Q: The target is an RNA-binding protein from Bacillota: MCESTAYLITPEGERKIMDYVVEIIPQADGKLFLSDILGEEKIIEGMLKEVKLLDHKIMIEKIN
The starting antibody Fv, with heavy (HC) and light (LC) chains each numbered sequentially: VH: EVKLLESGGGLVQPGGSLKLSCAASGFTIDRYYMNWVRQAPGKGLEWIGEINRIGDKTNYTPSLKDKFIISRDNAKNTLYLQMIKVRSEDTALYYCVRRDNKEDMLDSWGQGTLVTVSA VL: QAVVTQESALTTSPGETVTLTCRSSTGAITEYSAVNWVQEKPDHLFTGLIGGITNRNPGVPARFSGSLIGDKAALTITGAQTEDEAIYFCALQKGDGIVFGGGTKLTVL

Folding the sequences together gives this model.
């Protein structure tokens, strides 16, 4: 089973949010709910920009 | 009480190998990303690498990638750093550091274990 | 490639407010960044103070606060005490890793 890593794009560069992401669920108010395979949860402000399936990367950014 | 205790440091000859341990107590490490950080004498901090909660993915400072292997044994509540073909510039205090991914926090640091590389 | 820059040294007095800053060479630090502040006291005693820009580690005195000032992360000590004399590092989460600044030596006289 391929796992994906989520990154948040910021003005100073990208940073890792979570390894082994199994859920990304849009929330109200421009937020995303993320969870990993072990049930760790994180809510961030942003929207999906790009899913790089072959690289196993999910790119998230916030709209200015 | 959350505590991280590094061990396994000591005097080692150039070209040798050494495996450091970090015993955790007061929590279970399987909930945390775990890190190794070092500080050479009179220098600042250098991030060595991080291992994810499962232990199947590790990331390293690129220049250190082939010098160190980070592993974890969640059943023993222990983090490891394997040092390979050490050089004199690897002389440093080595710290075990816990990262809480929910809060983006390096919230617990060990006391460090000293590795001295000399002939 | 990224360089994280801090003041090399600052001097303050007991009771004064002092602010330390942390800047990234690759762009502005914003509310979307993750920056930690870590205190080093003699004999290499490290304490995590702040994570995620503003989140205070439990047990850290309330006089320590994290914020953004312009394009930099900031650590403010409101009412500095003599035991706050230490070296303070900021750490920026970048890519899959962490980049430490060079550290600020805070003297409290």
């Amino acid at each position: 089973m391929c796992e994906s890593t989520a990154y948040l794009i910021t003005p100073e560069g990208e940073r890792k949010i979570m390894d082994y992401v199994v859920e990304i669920i849009p929330q109200a108010d421009g937020k995303l709910f993320l969870s990993d395979i072990l049930g760790e949860e994180k809510i961030i402000e942003g929207m999906l920009k790009e899913v790089k399936l072959l690289d196993h990367k999910i790119m998230i950014e916030k709209i200015n | 009480e959350v505590k991280l205790l590094e061990s396994g440091g000591g005097l080692v000859q150039p070209g040798g190998s050494l495996k450091l341990s970090c015993a955790a107590s007061g929590f279970t490490i399987d909930r945390y990303y775990m890190n190794w950080v070092r500080q050479a004498p009179g220098k600042g901090l250098e991030w060595i690498g991080e291992i994810n909660r499962i232990g199947d993915k590790t990331n390293y400072t690129p220049s250190l990638k082939d010098k160190f292997i980070i592993s974890r044994d969640n059943a023993k509540n222990t983090l490891y750093l394997q040092m390979i073909k050490v050089r004199s510039e690897d002389t440093a205090l080595y710290y075990c550091v816990r990262r809480d991914n929910k809060e983006d926090m390096l919230d617990s640091w060990g006391q460090g274990t000293l590795v001295t590389v000399s002939a | 490639q990224a360089v994280v820059t801090q003041e090399s040294a600052l001097t303050t007095s007991p009771g004064e407010t002092v602010t330390l800053t942390c800047r990234s060479s690759t762009g502005a630090i914003t509310e979307y960044s993750a920056v930690n502040w870590v205190q080093e006291k003699p004999d290499h005693l490290f304490t995590g103070l702040i994570g995620g820009i503003t989140n205070r580690n439990p047990g850290v005195p309330a006089r320590f606060s994290g914020s953004l000032i312009g394009d930099k992360a900031a650590l403010t000590i409101t009412g500095a005490q003599t035991e706050d004399e230490a070296i303070y590092f900021c750490a920026l989460q970048k890519g899959d890793g962490i980049v430490f600044g060079g550290g600020t030596k805070l003297t409290v006289l």

A: All structures and binding outcomes here are computed rather than measured.

Q: What does HC I54A + LC L92G + LC Q93V do?

A: It is expected to reduce affinity, so the starting sequence remains the working design. In CDR-H2, Ile54 rests against target Tyr20, Ile37 and Leu38, whereas alanine only grazes Leu38. In CDR-L3, Gly92 gives up contact with target Glu12, while Val93 packs against target Arg15. Lost hydrophobic contact is a plausible cause.

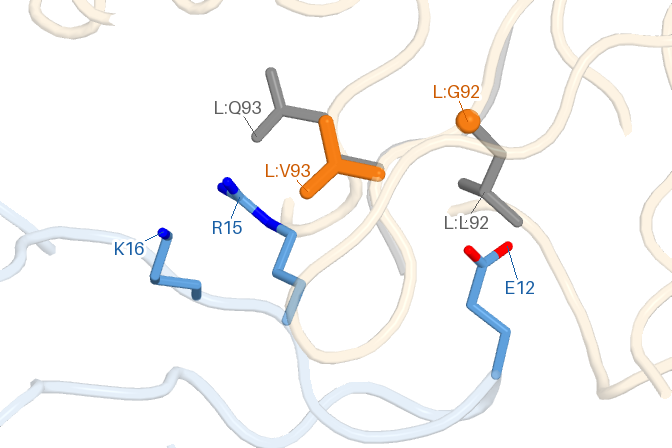
LC Q93V and L92G near target Glu12, Arg15 and Lys16, with old side chains gray, new ones orange and target residues blue. Dashes in these pictures mark polar contacts in a single prediction; the text goes by what most predictions agree on, which may be fewer bonds.

Q: And LC Y32V + LC K94I?

A: This is a predicted gain, and both carry forward. In CDR-L1, Val32 keeps tyrosine's contacts with target Thr10, Lys62 and Arg15 and adds Leu8, suggesting that a compact hydrophobic group fits well. Ile94 loses lysine's hydrogen bond to the target Glu12 backbone. Their separate contributions are unknown.

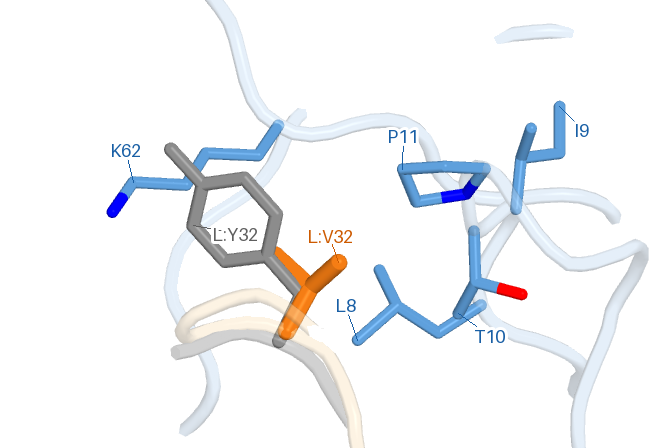
LC Y32V beside target Leu8, Thr10 and Lys62.

Q: What about HC T58A alone?

A: It is expected to enhance affinity and joins the working design. The contacts don't explain why: neither residue steadily touches the target, and neighboring HC Lys57 loses its hydrogen bond to target Thr5.

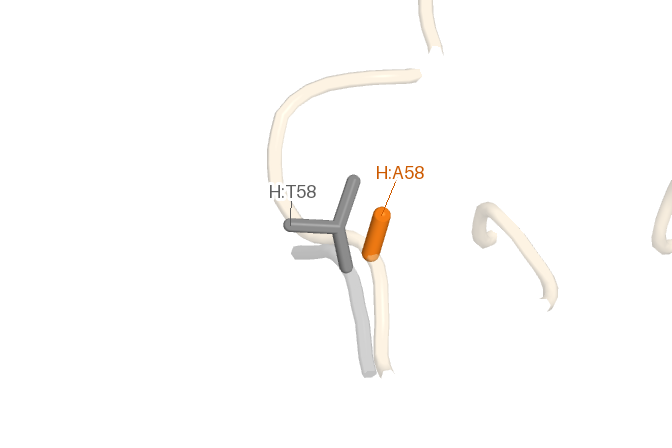
HC T58A, with no target residue close enough to draw.

Q: How does LC L92I + LC Q93Y fare?

A: A large predicted loss rules it out. Local contacts hardly change, with Tyr93 lying against target Arg15 as glutamine does. Farther away, HC Asn101 loses hydrogen bonds to target Glu40 and Lys42, so the new shapes may disturb how the two chains sit on the target.

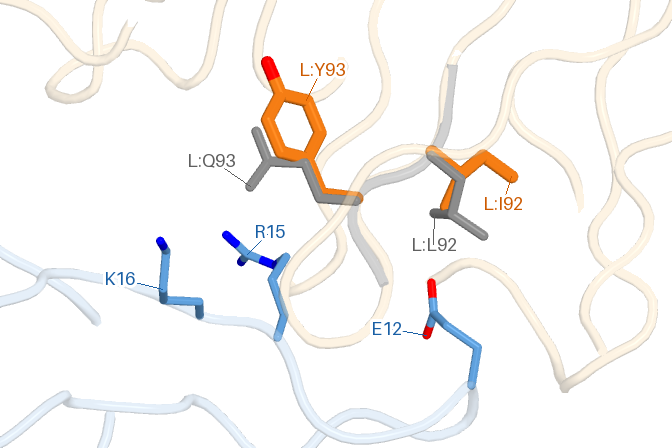
LC Q93Y and L92I near target Glu12, Arg15 and Lys16.

Q: What comes of HC R53N + LC I94V?

A: The pair is expected to reduce affinity and is dropped. Arg53 forms salt bridges with target Asp36 and Glu40, while neutral asparagine offers only a hydrogen bond to Asp36, probably a poorer match for this acidic patch. HC Arg31 picks up Glu40, but HC Glu50 loses its salt bridge to target Lys16. Position 94 makes little contact either way.

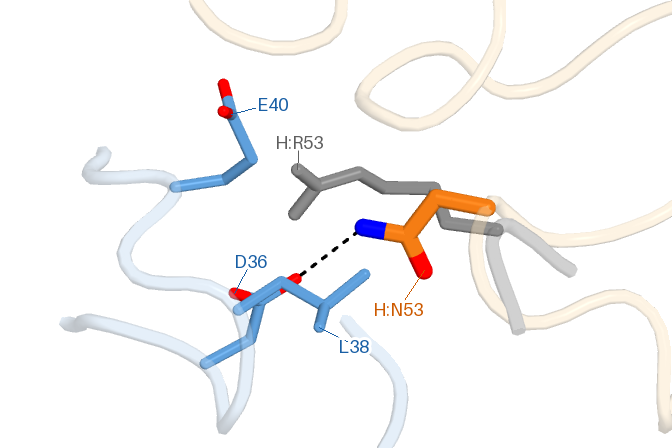
HC R53N beside target Asp36, Leu38 and Glu40.

Q: And LC L92N + LC D96E?

A: Predicted affinity holds steady, and neither is kept. Asn92 adds a hydrogen bond to target Glu12. The longer Glu96 retains the bond to target Tyr7 and reaches Lys16. Packing lost elsewhere, including HC Tyr33 against target Asp19, may offset these additions.

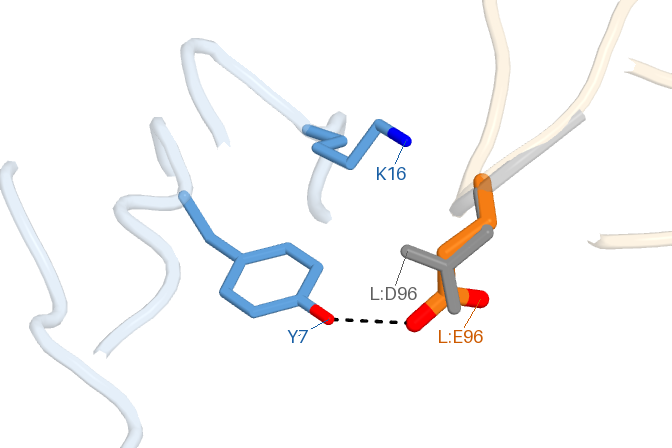
LC D96E beside target Tyr7 and Lys16.

Q: What does HC R53K + HC L106F + LC I98Y do?

A: It gives a predicted gain, and all three enter the working design. Lys53 preserves both salt bridges, to target Asp36 and Glu40. Positions 106 and 98 make no steady target contact before or after, so any effect is presumably indirect. New hydrogen bonds join HC Tyr33 to target Asp19, the HC Lys102 backbone to target Glu40, and LC Gln93 to target Arg15. No single substitution can take the credit.

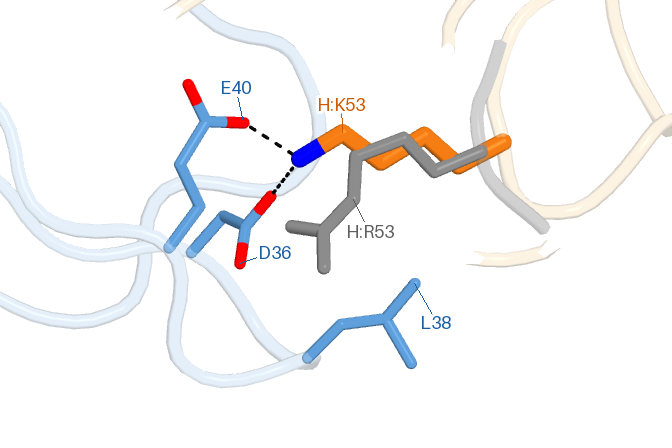
HC R53K beside target Asp36, Leu38 and Glu40.

Q: How about HC K53R + HC D104E + LC G95F?

A: This step is expected to reduce affinity and is discarded. Arg53 and Glu104 retain their predecessors' salt bridges, and Phe95 keeps glycine's backbone bonds to target Glu14 and Lys16 while adding packing. The HC Lys102 backbone bond to target Glu40 disappears, but the contacts otherwise explain little.

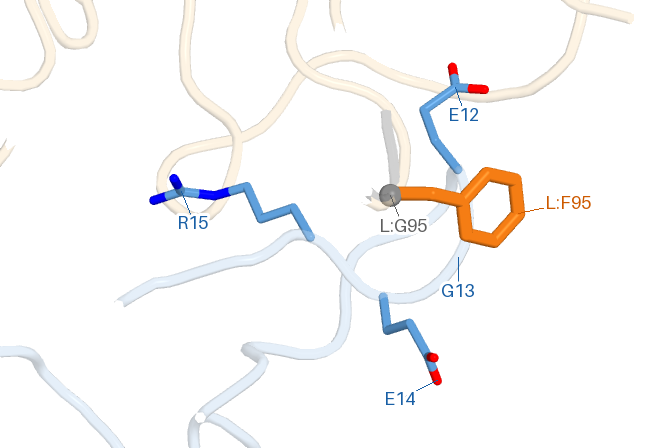
LC G95F near target Glu12, Gly13, Glu14 and Arg15.

Q: What happens with HC D30P?

A: Expected affinity is essentially unchanged, so aspartate stays. Both residues merely brush target Leu38, which suggests this CDR-H1 position is peripheral.

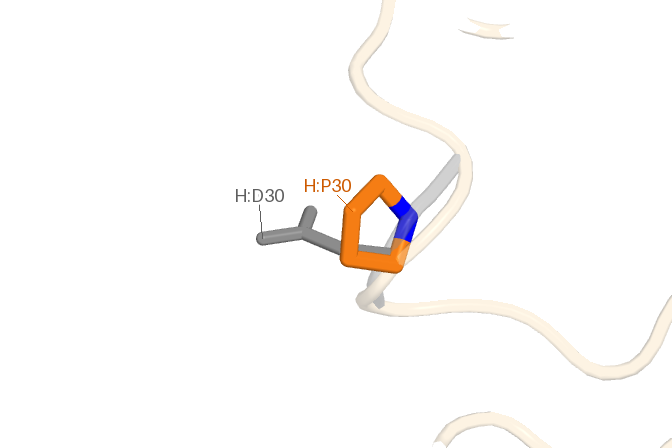
HC D30P, with no target residue near enough to show.

Q: And its neighbor, HC R31L?

A: The prediction is neutral, and arginine stays. Leucine turns a glancing touch on target Leu38 into hydrophobic packing, apparently without net benefit.

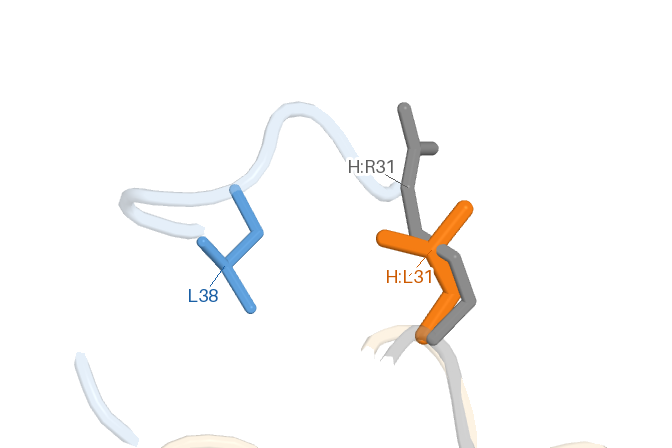
HC R31L beside target Leu38.

Q: What follows from HC N52S + LC T26I + LC S33V?

A: A predicted loss, so none is adopted. All three positions start with only faint contact. Ser52 gains a hydrogen bond to target Tyr20 and Ile26 packs against target Glu12, while Val33 remains marginal. HC Ile54 loses its packing against target Leu38, but that also happens in a neutral step, so the cause is unclear.

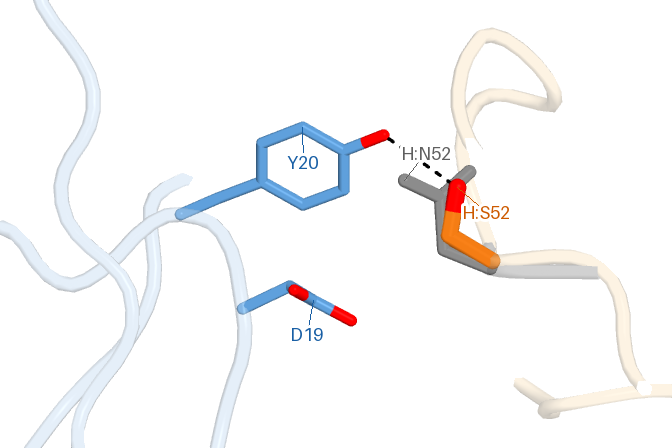
HC N52S near target Asp19 and Tyr20.

Q: What about HC I54M?

A: No real change in affinity is predicted, and isoleucine stays. Methionine covers the same target residues, Tyr20 and Leu38, so either sizable hydrophobic side chain seems to serve.

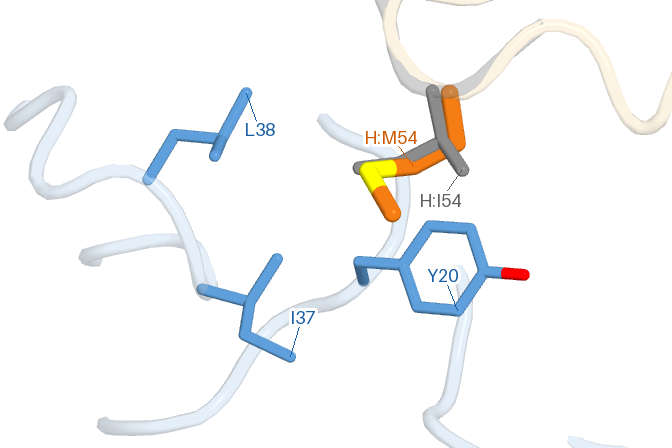
HC I54M near target Tyr20, Ile37 and Leu38.

Q: And LC I94L?

A: It is predicted to make little difference and is not kept. Both isomers lie against target Glu12, suggesting that the branching pattern matters little.

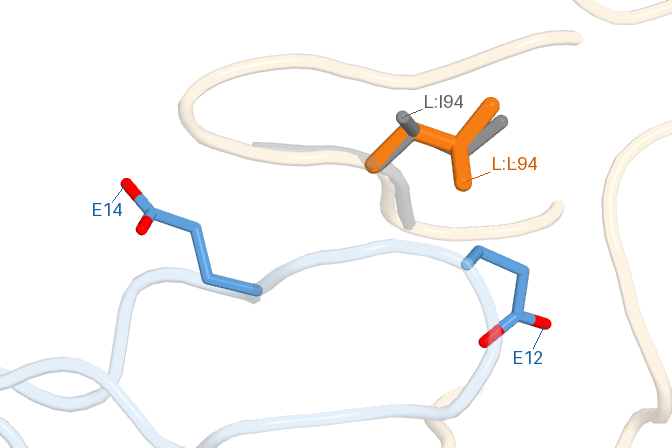
LC I94L near target Glu12 and Glu14.

Q: How does HC N52D + HC D104Y + LC S33D fare?

A: Computed affinity stays level, leaving the working design as it is. In CDR-H3, Tyr104 trades aspartate's salt bridges with target Arg15 and Lys42 for hydrogen bonds to Lys42 and the Ile17 backbone. Asp52 bonds to target Tyr20, but Asp33 sits near the like charge of target Glu12. HC Lys53 also loses its bridge to target Glu40, and HC Ile54 its packing on target Leu38. Gains and losses may cancel.

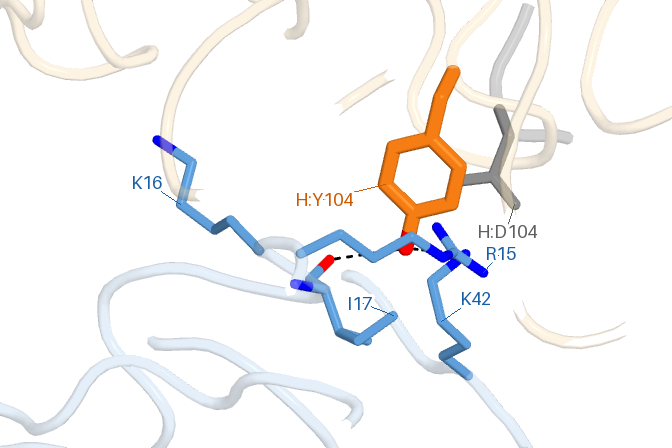
HC D104Y near target Arg15, Ile17 and Lys42.

Q: What does HC D56S + LC S33T + LC G95A do?

A: It is expected to reduce affinity sharply and is rejected. Ser56 keeps aspartate's hydrogen bond to target Tyr20, and position 33 still hardly touches the target. Ala95 retains the backbone bond to target Glu14 but loses the one to Lys16. That may contribute, though size alone cannot explain it, since Phe95 keeps both.

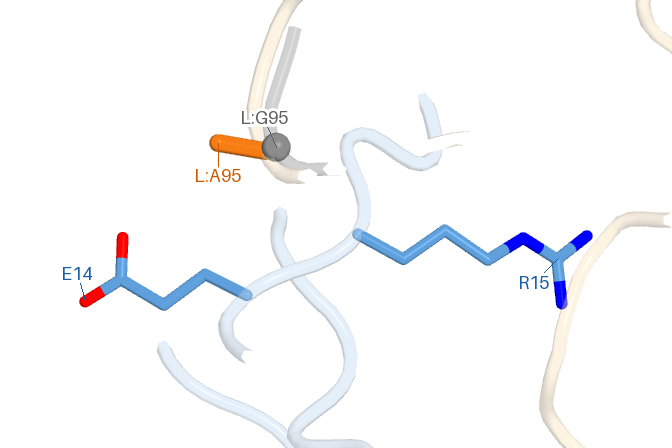
LC G95A near target Glu14 and Arg15.

Q: And HC K53R + LC V32D?

A: The result is a large predicted loss, and neither carries forward. Asp32 gains a salt bridge to target Lys62 but loses valine's contact with Thr10 and places a charge against hydrophobic Leu8, which may be costly. Arg53 keeps its salt bridges, yet the HC Lys102 bond to target Glu40 vanishes again, as does the HC Tyr33 bond to the target Asp19 side chain.

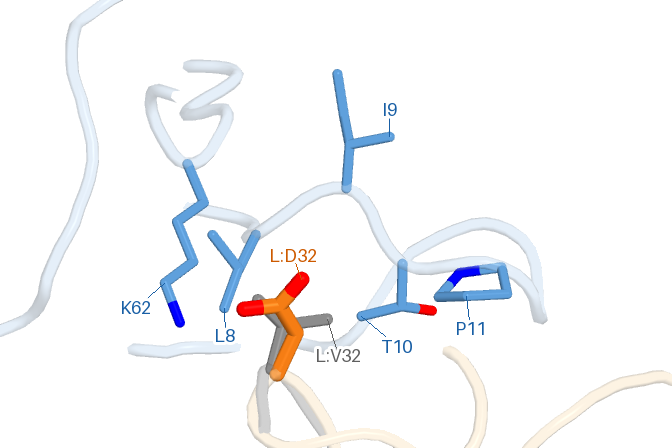
LC V32D beside target Leu8, Thr10 and Lys62.

Q: Which design is best overall?

A: The one combining HC R53K + T58A + L106F with LC Y32V + K94I + I98Y, a large predicted gain over the start: VH: EVKLLESGGGLVQPGGSLKLSCAASGFTIDRYYMNWVRQAPGKGLEWIGEINKIGDKANYTPSLKDKFIISRDNAKNTLYLQMIKVRSEDTALYYCVRRDNKEDMFDSWGQGTLVTVSA VL: QAVVTQESALTTSPGETVTLTCRSSTGAITEVSAVNWVQEKPDHLFTGLIGGITNRNPGVPARFSGSLIGDKAALTITGAQTEDEAIYFCALQIGDGYVFGGGTKLTVL

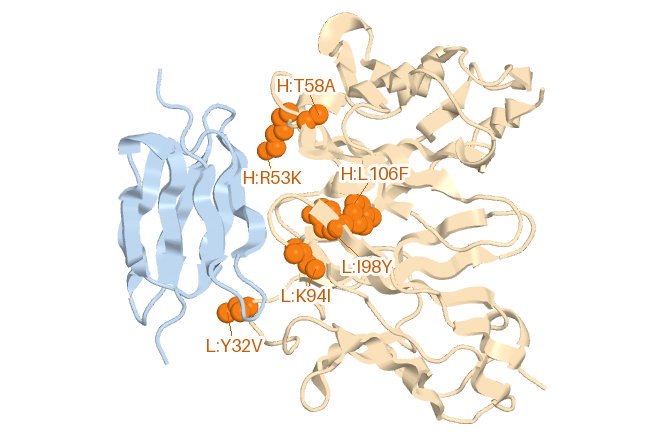
The final complex, with the target pale blue, the binder pale orange and side chains that differ from the start as orange spheres.

Q: What does this target want from a binder?

A: The predictions favor a positive charge at HC 53, probably lysine, facing target Asp36 and Glu40, and isoleucine or methionine at HC 54 against target Tyr20 and Leu38. They also favor a compact hydrophobic residue at LC 32, against target Leu8 and Thr10, and alanine over threonine at HC 58.

Polar contacts complete the modelled interface. HC Tyr33 meets target Asp19, HC Glu50 meets target Lys16, and HC Asn101 bonds to target Ile17, Glu40 and Lys42. HC Asp104 bridges target Arg15 and Lys42, although tyrosine is tolerated there in one combination. LC Gln93 and Gly95 hold the target strand from Glu14 to Lys16, while an acidic residue at LC 96 bonds to target Tyr7.

The predictions argue against shrinking HC 54 to alanine, neutralizing HC 53, placing aspartate at LC 32, or replacing LC Gln93 or Gly95, though each of these warnings comes from combined substitutions.